User: Which surface of the target does this nanobody cover? The target is the antitoxin component of a bacterial toxin-antitoxin system.

Target sequence: MADDVLLNKVSVIERCMGRVQEEYAGHEDELETNFTRQDAIVLNLLRACEAAIDAAMHLVRVRRLGLPQESRESFALLEKAGVLDGELSVRLQAMVGFRNIAVHDYQKLNLEIVKSILEEGLQDFRRFCEVLTRMA

Starting nanobody: EVQLVESGGGVVQPGGSLRLSCAASGSIVYIPLMAWYRQAPGKQRELVALIRSSGRIKSADSVKGRFTISRVNAKDTVYLQMNSLRPEDTALYYCYMLLFTREGYEEYWGQGTLVTVSS

Here is the predicted structure of the unmutated complex.
């Protein structure tokens, strides 16, 4: 039986990445001044992060890979089990840090960090979705 | 612990050139952003140029066409090629890097390297 929880989280991540692409592609030069577009991008990145965290925690539980005490530990356990390579694992764990800044300290969010995530971090989510689909 | 080590500063005549370099050491996984800032005596620190891991670059208007930022990811190193130097470029130049670690995003600053442009 396919793991519908994992497939549902993949759907959420992919939808959020699509929304980010819609708001960012062709609009990079206006990002610094278009406040609505910034908020839409950040909100969808946050939703993708939450879905990825939830998927990782679920996968660790159903595959009995350990007992994570915090969100990023689930990615570390997936890495230890050989499910994630080290580079992807660290990049996903860093995304927990982005989520924390964006939730708790949004006014201090550095737009250059957001731009860096948009340029490379979306591929990290795609890679993770491929892993989740394979394991589902 | 991560350390940033700048080099390449010095005294040069107007119109001359210098190349700054800054290397990061320590347990580094990924550096999404590298930059150079400068601070002249009595002035606020200002961005000179930045380069994102994608290769995209942003430079201050005052240095466009004269300064070129580049990075070598395999060495965790950023460079600033400074040509056609002017007395107003005299400043302490700081390396800046934004790093991904397992604890999130962390900012690191170098100690600075002095560039003096005088006739």
């Amino acid at each position: 039986m396919a793991d519908d929880v994992l497939l549902n989280k993949v759907s959420v991540i992919e939808r959020c990445m699509g929304r980010v692409q819609e708001e960012y592609a062709g609009h990079e030069d206006e990002l610094e001044t278009n406040f609505t577009r910034q908020d839409a991008i950040v909100l969808n990145l946050l939703r993708a992060c939450e879905a990825a965290i939830d998927a990782a925690m679920h996968l660790v539980r159903v595959r009995r890979l350990g007992l994570p005490q915090e969100s990023r530990e689930s990615f570390a356990l997936l890495e230890k089990a050989g499910v994630l390579d080290g580079e992807l694992s660290v990049r996903l764990q860093a995304m927990v840090g982005f989520r924390n800044i964006a939730v708790h300290d949004y006014q201090k969010l550095n737009l250059e960090i957001v731009k860096s995530i948009l340029e490379e971090g979306l591929q990290d989510f795609r890679r993770f979705c491929e892993v989740l689909t394979r394991m589902a | 612990e991560v350390q940033l080590v700048e080099s390449g500063g010095g005294v040069v005549q107007p119109g001359g050139s210098l190349r700054l370099s800054c290397a990061a050491s320590g347990s580094i996984v990924y550096i999404p952003l590298m930059a150079w800032y400068r601070q002249a005596p009595g002035k606020q620190r200002e961005l000179v140029a930045l380069i994102r891991s994608s290769g995209r670059i942003k430079s201050a208007d005052s240095v466009k066409g004269r300064f070129t930022i580049s990075r070598v990811n395999a060495k965790d190193t950023v460079y600033l090629q400074m040509n056609s130097l002017r007395p107003e470029d005299t400043a302490l130049y700081y390396c800046y890097m934004l790093l991904f670690t397992r604890e999130g995003y962390e900012e690191y600053w170098g100690q600075g390297t002095l560039v003096t442009v005088s006739s």

Advisor: It covers a mostly helical face, where the target's nonpolar Val90, Ala94, Phe98, Ile113 and Ile117 lie alongside charged residues such as Arg91, Glu112, Glu119 and Glu120. Numbering is sequential along each chain, with no antibody scheme. Every structure and outcome here is computed, and none has experimental support. Each step is compared with the baseline, the best design up to that point.

User: Would you expect Arg52Leu with Leu98Tyr to help this binder engage the target?

Advisor: No, the pair should hinder engagement severely. In the baseline, Arg52 in CDR2 forms salt bridges with the target's Glu112 and Glu119, while Leu98 in CDR3 rests against target Ile113. The variant has no reliable predicted placement. Losing the positive charge or crowding position 98 could each be responsible.

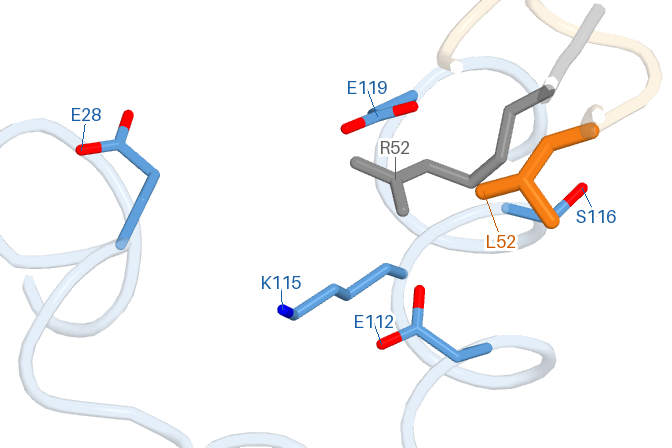
Arg52Leu is shown near target Glu112, Lys115 and Glu119, with the old side chain gray, the new one orange and target residues blue. Dashes in these pictures mark polar contacts in a single prediction; a bond that most other predictions lack is treated as absent in the text.

User: Would ordering Leu98Val with Glu106Leu give me a better binder than I have now?

Advisor: Yes, a better binder is predicted, and it becomes the baseline. In CDR3, the smaller valine keeps the contact with target Ile113, while position 106 makes no consistent contact before or after. The binder's Lys58 gains a salt bridge to target Glu112, but neither replacement can be credited alone.

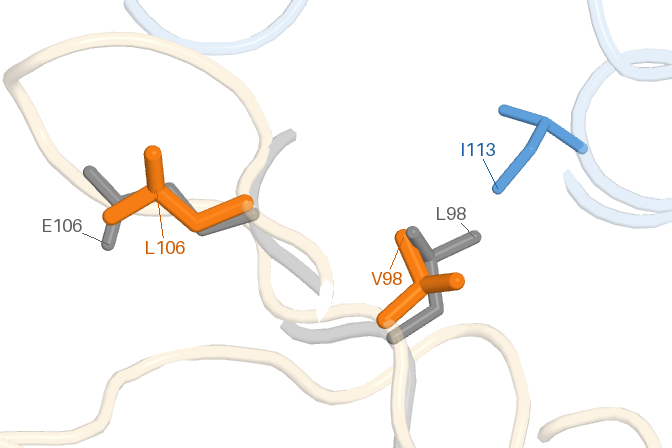
Leu98Val and Glu106Leu are shown with target Ile113.

User: Give me a call on Tyr30Met with Leu50Tyr: keep, cut, or indifferent?

Advisor: Indifferent; predicted binding is about flat, so the baseline stays. Position 30 in CDR1 trades target Arg91 for Glu120, and position 50 in CDR2 loses target Glu112. The nanobody shifts, its Pro32 meeting target Ser116 and Glu120 while its Ser54 loses a hydrogen bond to target Glu119. Gains and losses may cancel.

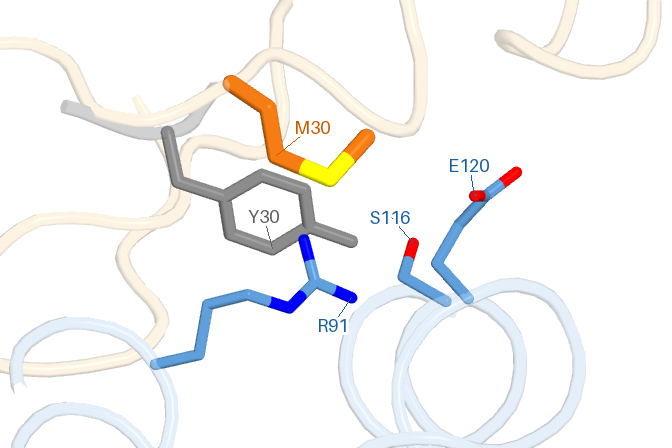
Tyr30Met is shown with target Arg91, Ser116 and Glu120.

User: Would you expect Tyr105Trp to help engagement?

Advisor: Yes, it should help, and it carries forward. In the baseline, this CDR3 tyrosine lies against target Ile101. Tryptophan keeps that contact, adds the target's Ala94, Gly97, Phe98 and Ile113, and hydrogen bonds to the Ala94 backbone. Its broader ring probably covers this nonpolar patch more fully.

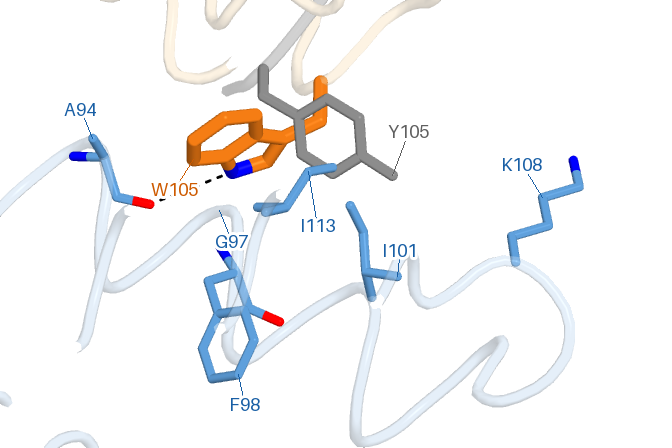
Tyr105Trp is shown among target Ala94, Gly97, Phe98, Ile101 and Ile113.

User: Would ordering Phe100Tyr with Thr101Asn give me a better binder?

Advisor: Yes, the model favors it, and both join the baseline. In CDR3, Phe100 contacts the target's Arg72, Gln93 and Ala94. In a shifted pose, tyrosine keeps Ala94 and both leans on and hydrogen bonds to target Arg91. Position 101 only grazes the target either way, while the binder's Arg52 gains a hydrogen bond to target Ser116. The added hydroxyl plausibly helps, though it is not tested alone.

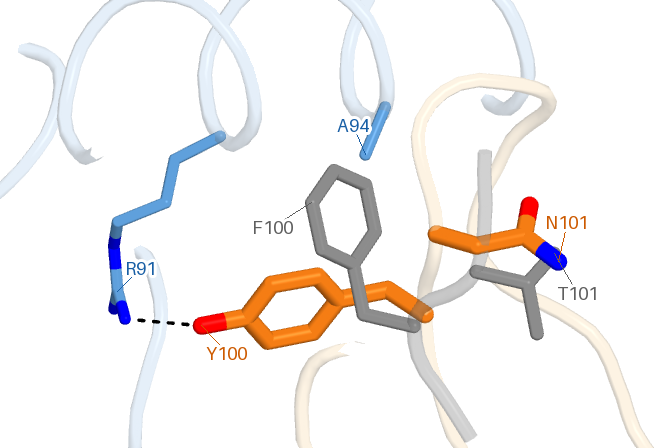
Phe100Tyr and Thr101Asn are shown with target Arg91 and Ala94, the old binder overlaid on the new pose.

User: What is your call on Tyr96His with Val98Ser?

Advisor: Cut; predicted binding worsens. At the base of CDR3, Tyr96 hydrogen bonds to target Asn110 and rests on Glu112, and histidine holds neither. Serine at 98 keeps target Ile113 but loses Glu112. The pose moves, breaking the hydrogen bonds to target Ser116 and Arg91. These smaller, more polar side chains may support the loop less well.

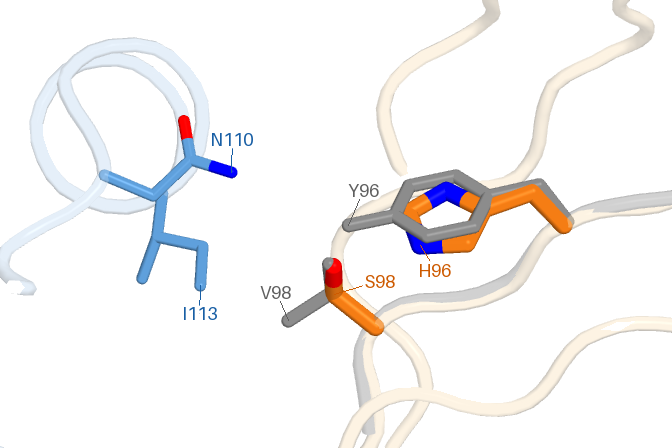
Val98Ser and Tyr96His are shown with target Asn110 and Ile113, the old binder overlaid on the new pose.

User: Would you expect Val29Phe with Leu106Tyr to help?

Advisor: Yes, they should help, and this is the new baseline. In CDR1, Val29 touches target Val90, and phenylalanine extends to Glu87 as well. Position 106 only brushes target Ile113 with either residue, and the binder's Trp105 loses a contact with target Met95. The ring's extra coverage at 29 is a plausible cause, but the two effects cannot be separated.

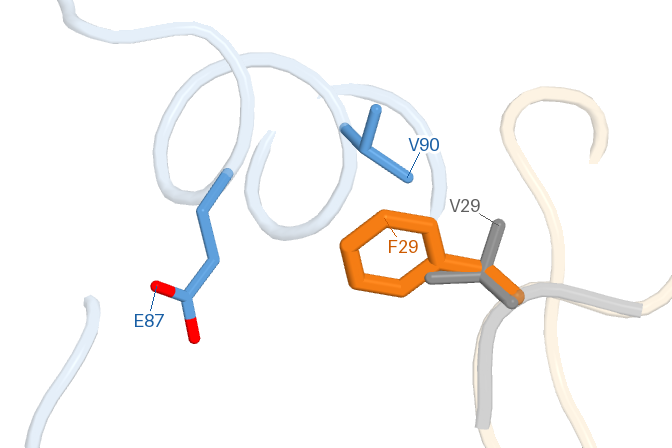
Val29Phe is shown against target Glu87 and Val90.

User: Would ordering Glu107Asp give me a better binder?

Advisor: No, an equivalent one is predicted, so Glu107 stays. Both acids hydrogen bond from CDR3 to target Asn110. Aspartate adds contact with target Ile113, while the binder's Leu33 loses target Glu112. A shorter side chain seems acceptable with the carboxylate preserved.

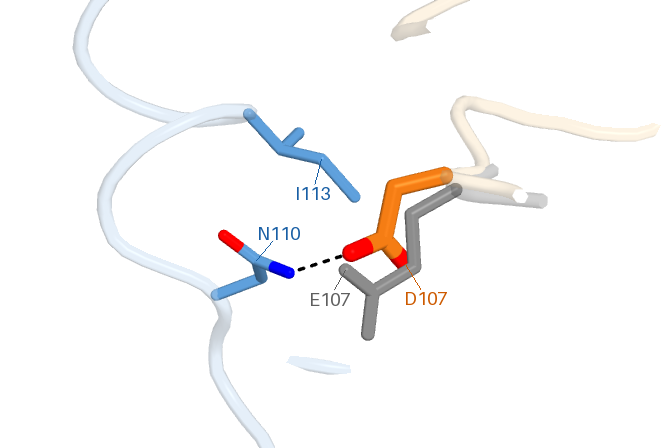
Glu107Asp is shown with target Asn110 and Ile113.

User: Keep, cut, or indifferent on Phe29Trp with Gly104Val?

Advisor: Cut; predicted binding worsens sharply. Tryptophan keeps target Val90 but swaps Glu87 for Gln93. Gly104 in CDR3 skims the target's Ala94 and Gly97, whereas valine makes no lasting contact. The binder's Leu33 and Tyr96 both lose target Glu112. Added bulk at either position might disturb the fit.

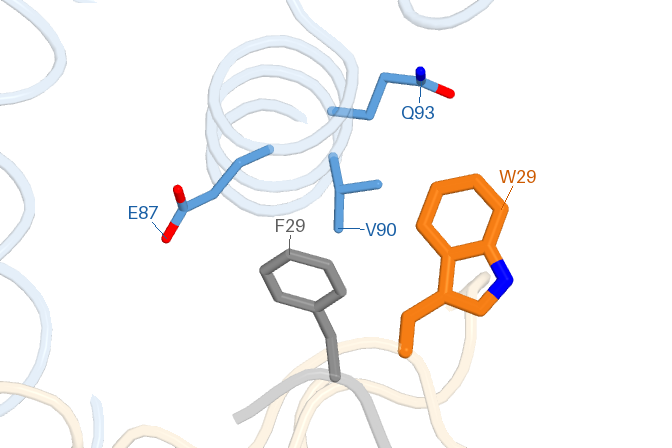
Phe29Trp is shown with target Glu87, Val90 and Gln93.

User: Would you expect Pro32Thr to help engagement?

Advisor: No, it should hinder it. Pro32 in CDR1 lightly touches the target's Ser116 and Glu120. Threonine hydrogen bonds to Ser116 and rests on Glu120, but the binder's Arg52 loses its own bond to Ser116, and Leu33 loses target Glu112. The new bond may merely displace an existing one, and proline's rigidity may help shape the loop.

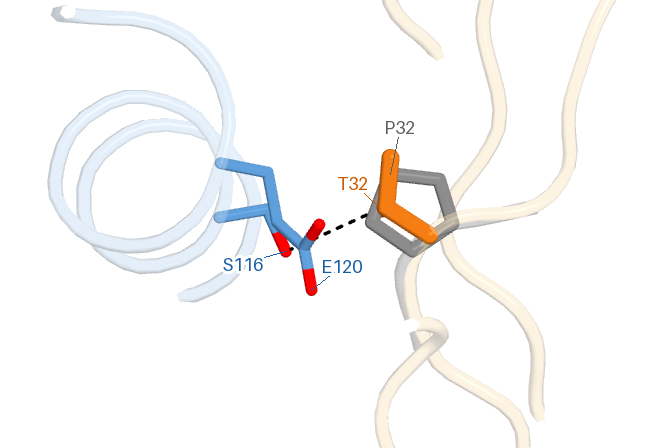
Pro32Thr is shown beside target Ser116 and Glu120.

User: Would ordering Tyr30Phe with Leu33Val improve on what I have?

Advisor: No, a worse binder is predicted. Both rings at 30 only graze target Glu120. Nearby in CDR1, Leu33 sits against target Glu112, while valine makes just faint contact with Glu112 and Ser116. The binder's Arg52 also loses its bond to target Ser116. Valine may be too short, although the missing hydroxyl at 30 could contribute.

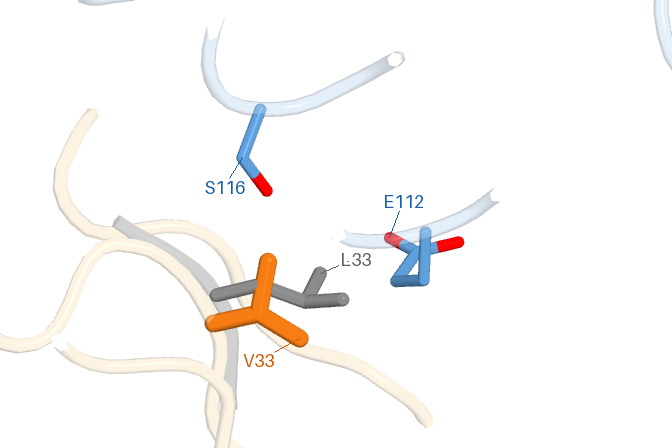
Leu33Val is shown with target Glu112 and Ser116.

User: What is your call on Pro32Leu with Arg56Tyr?

Advisor: Cut; predicted binding falls steeply. Leucine presses on target Ser116, which proline only skims. In CDR2, tyrosine reduces Arg56's salt bridge with target Glu119 to a glancing touch. The pose shifts, and the binder's Arg52 again loses its bond to target Ser116. Both the lost charge and the lost proline are plausible costs.

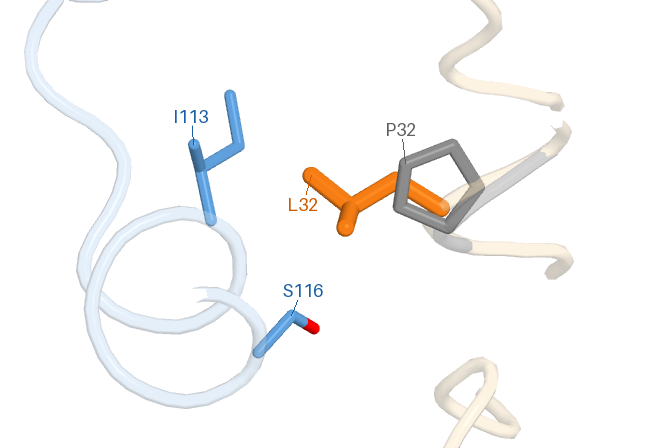
Pro32Leu is shown with target Ile113 and Ser116, the old binder overlaid on the new pose.

User: Would you expect Glu107Leu to help?

Advisor: No, it should hinder engagement greatly. Leucine lies against target Glu112 but cannot make glutamate's hydrogen bond to target Asn110. The nanobody shifts, losing contacts with the target's Glu87 and Ser116. Since aspartate keeps the Asn110 bond and is tolerated, this position appears to need a polar partner for that residue.

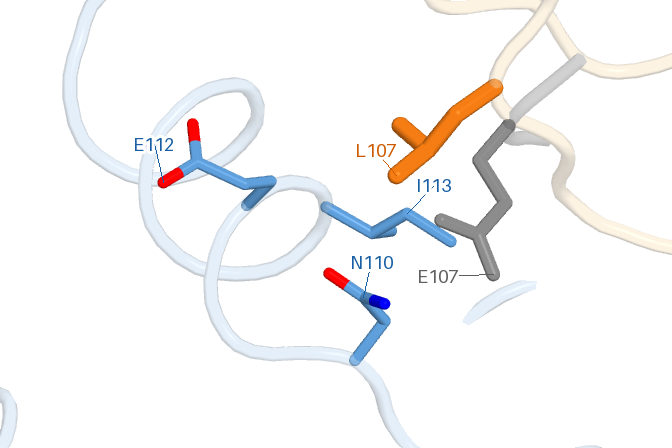
Glu107Leu is shown with target Asn110, Glu112 and Ile113.

User: Would ordering Gly104Leu give me a better binder?

Advisor: No, a much worse one is predicted. Leucine gives up glycine's light contact with the target's Ala94 and Gly97 and just brushes Ile101. Elsewhere the binder's Phe29, Leu33 and Arg52 each lose a contact. As this replacement comes alone, it implicates position 104 directly: the loop may need glycine's small size or backbone flexibility.

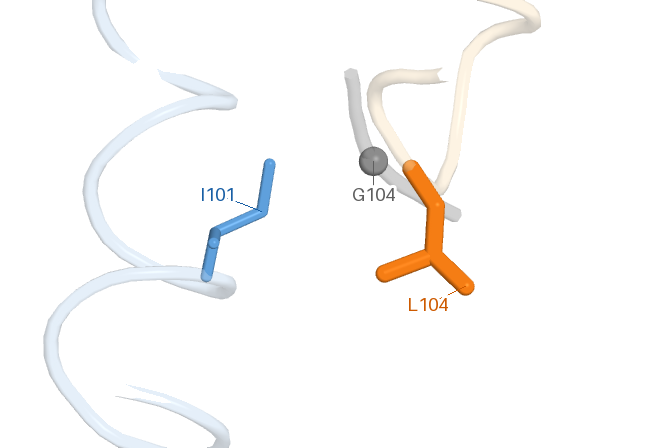
Gly104Leu is shown near target Ile101, the old binder overlaid on the new pose.

User: Give me a call on Gly104Lys with Trp105Tyr.

Advisor: Cut; predicted binding worsens greatly. Lysine finds no stable partner. The baseline's Trp105 now lies against the target's Ala94, Ile113, Ser116 and Ile117. In a shifted pose, tyrosine keeps the first two, reaches Gly97, Phe98 and Ile101, and hydrogen bonds to the Ala94 backbone. Those contacts do not explain the drop, but losing glycine might, along with undoing the earlier tryptophan replacement.

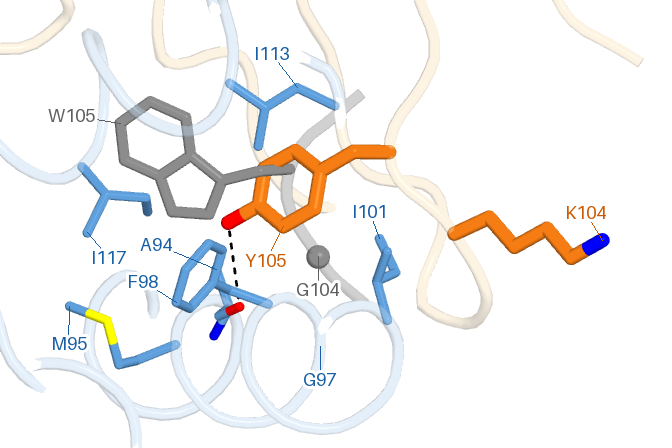
Trp105Tyr and Gly104Lys are shown with target residues including Ala94, Gly97, Phe98 and Ile113.

User: Would you expect Gly104Ala with Tyr106Gly to help?

Advisor: No, they should hinder engagement badly. Alanine loses glycine's slight contact with the target's Ala94 and Gly97, while position 106 still grazes target Ile113. The pose moves, and the binder's Phe29, Leu33 and Arg52 lose the same contacts as with Gly104Leu. Even a methyl group may be too much at 104, though a new glycine at 106 could also loosen the loop.

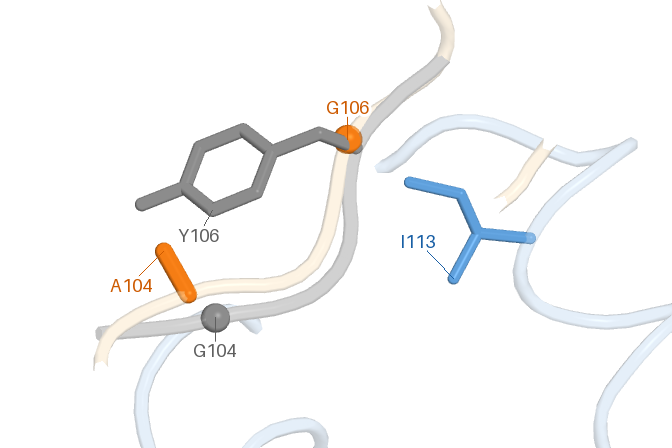
Gly104Ala and Tyr106Gly are shown with target Ile113, the old binder overlaid on the new pose.

User: Which design is best overall?

Advisor: The baseline carrying Val29Phe, Leu98Val, Phe100Tyr, Thr101Asn, Tyr105Trp and Glu106Tyr, the last by way of leucine. It is predicted to bind far better than the starting nanobody, with a confidently modelled interface.

Final sequence: EVQLVESGGGVVQPGGSLRLSCAASGSIFYIPLMAWYRQAPGKQRELVALIRSSGRIKSADSVKGRFTISRVNAKDTVYLQMNSLRPEDTALYYCYMVLYNREGWYEYWGQGTLVTVSS

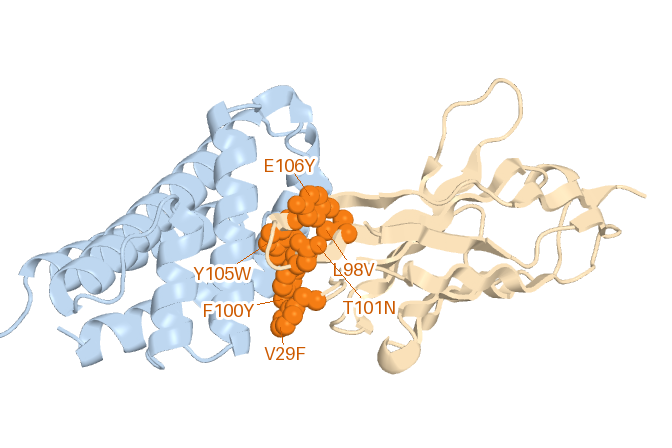
The final complex shows the target in pale blue and the binder in pale orange, with side chains that differ from the start as orange spheres.

User: So what does this target want from a binder?

Advisor: The predictions favor aromatic side chains on its nonpolar surface. The clearest case is the binder's Trp105, against target Ala94, Ile113 and Ile117. Phe29 on target Val90 and Tyr100 on target Arg91 and Ala94 also appear to suit it, though each arrives with another replacement.

The acidic edge appears to favor arginines and hydrogen bond donors: the binder's Arg56 pairs with target Glu119, Arg52 bonds to target Ser116, and Ser53 to target Glu120. The binder's Leu33, Tyr96 and Val98 rest against target Glu112, and an acid at 107 engages target Asn110. The binder's Arg102 pairs with target Glu79, but is never varied.

The predictions also favor keeping the binder's Gly104 and Pro32, despite their faint contacts, since every variant replacing either fares worse. They argue against a nonpolar residue at 107 and, less certainly because those replacements come in pairs, against removing the CDR2 arginines or shrinking positions 33 and 96.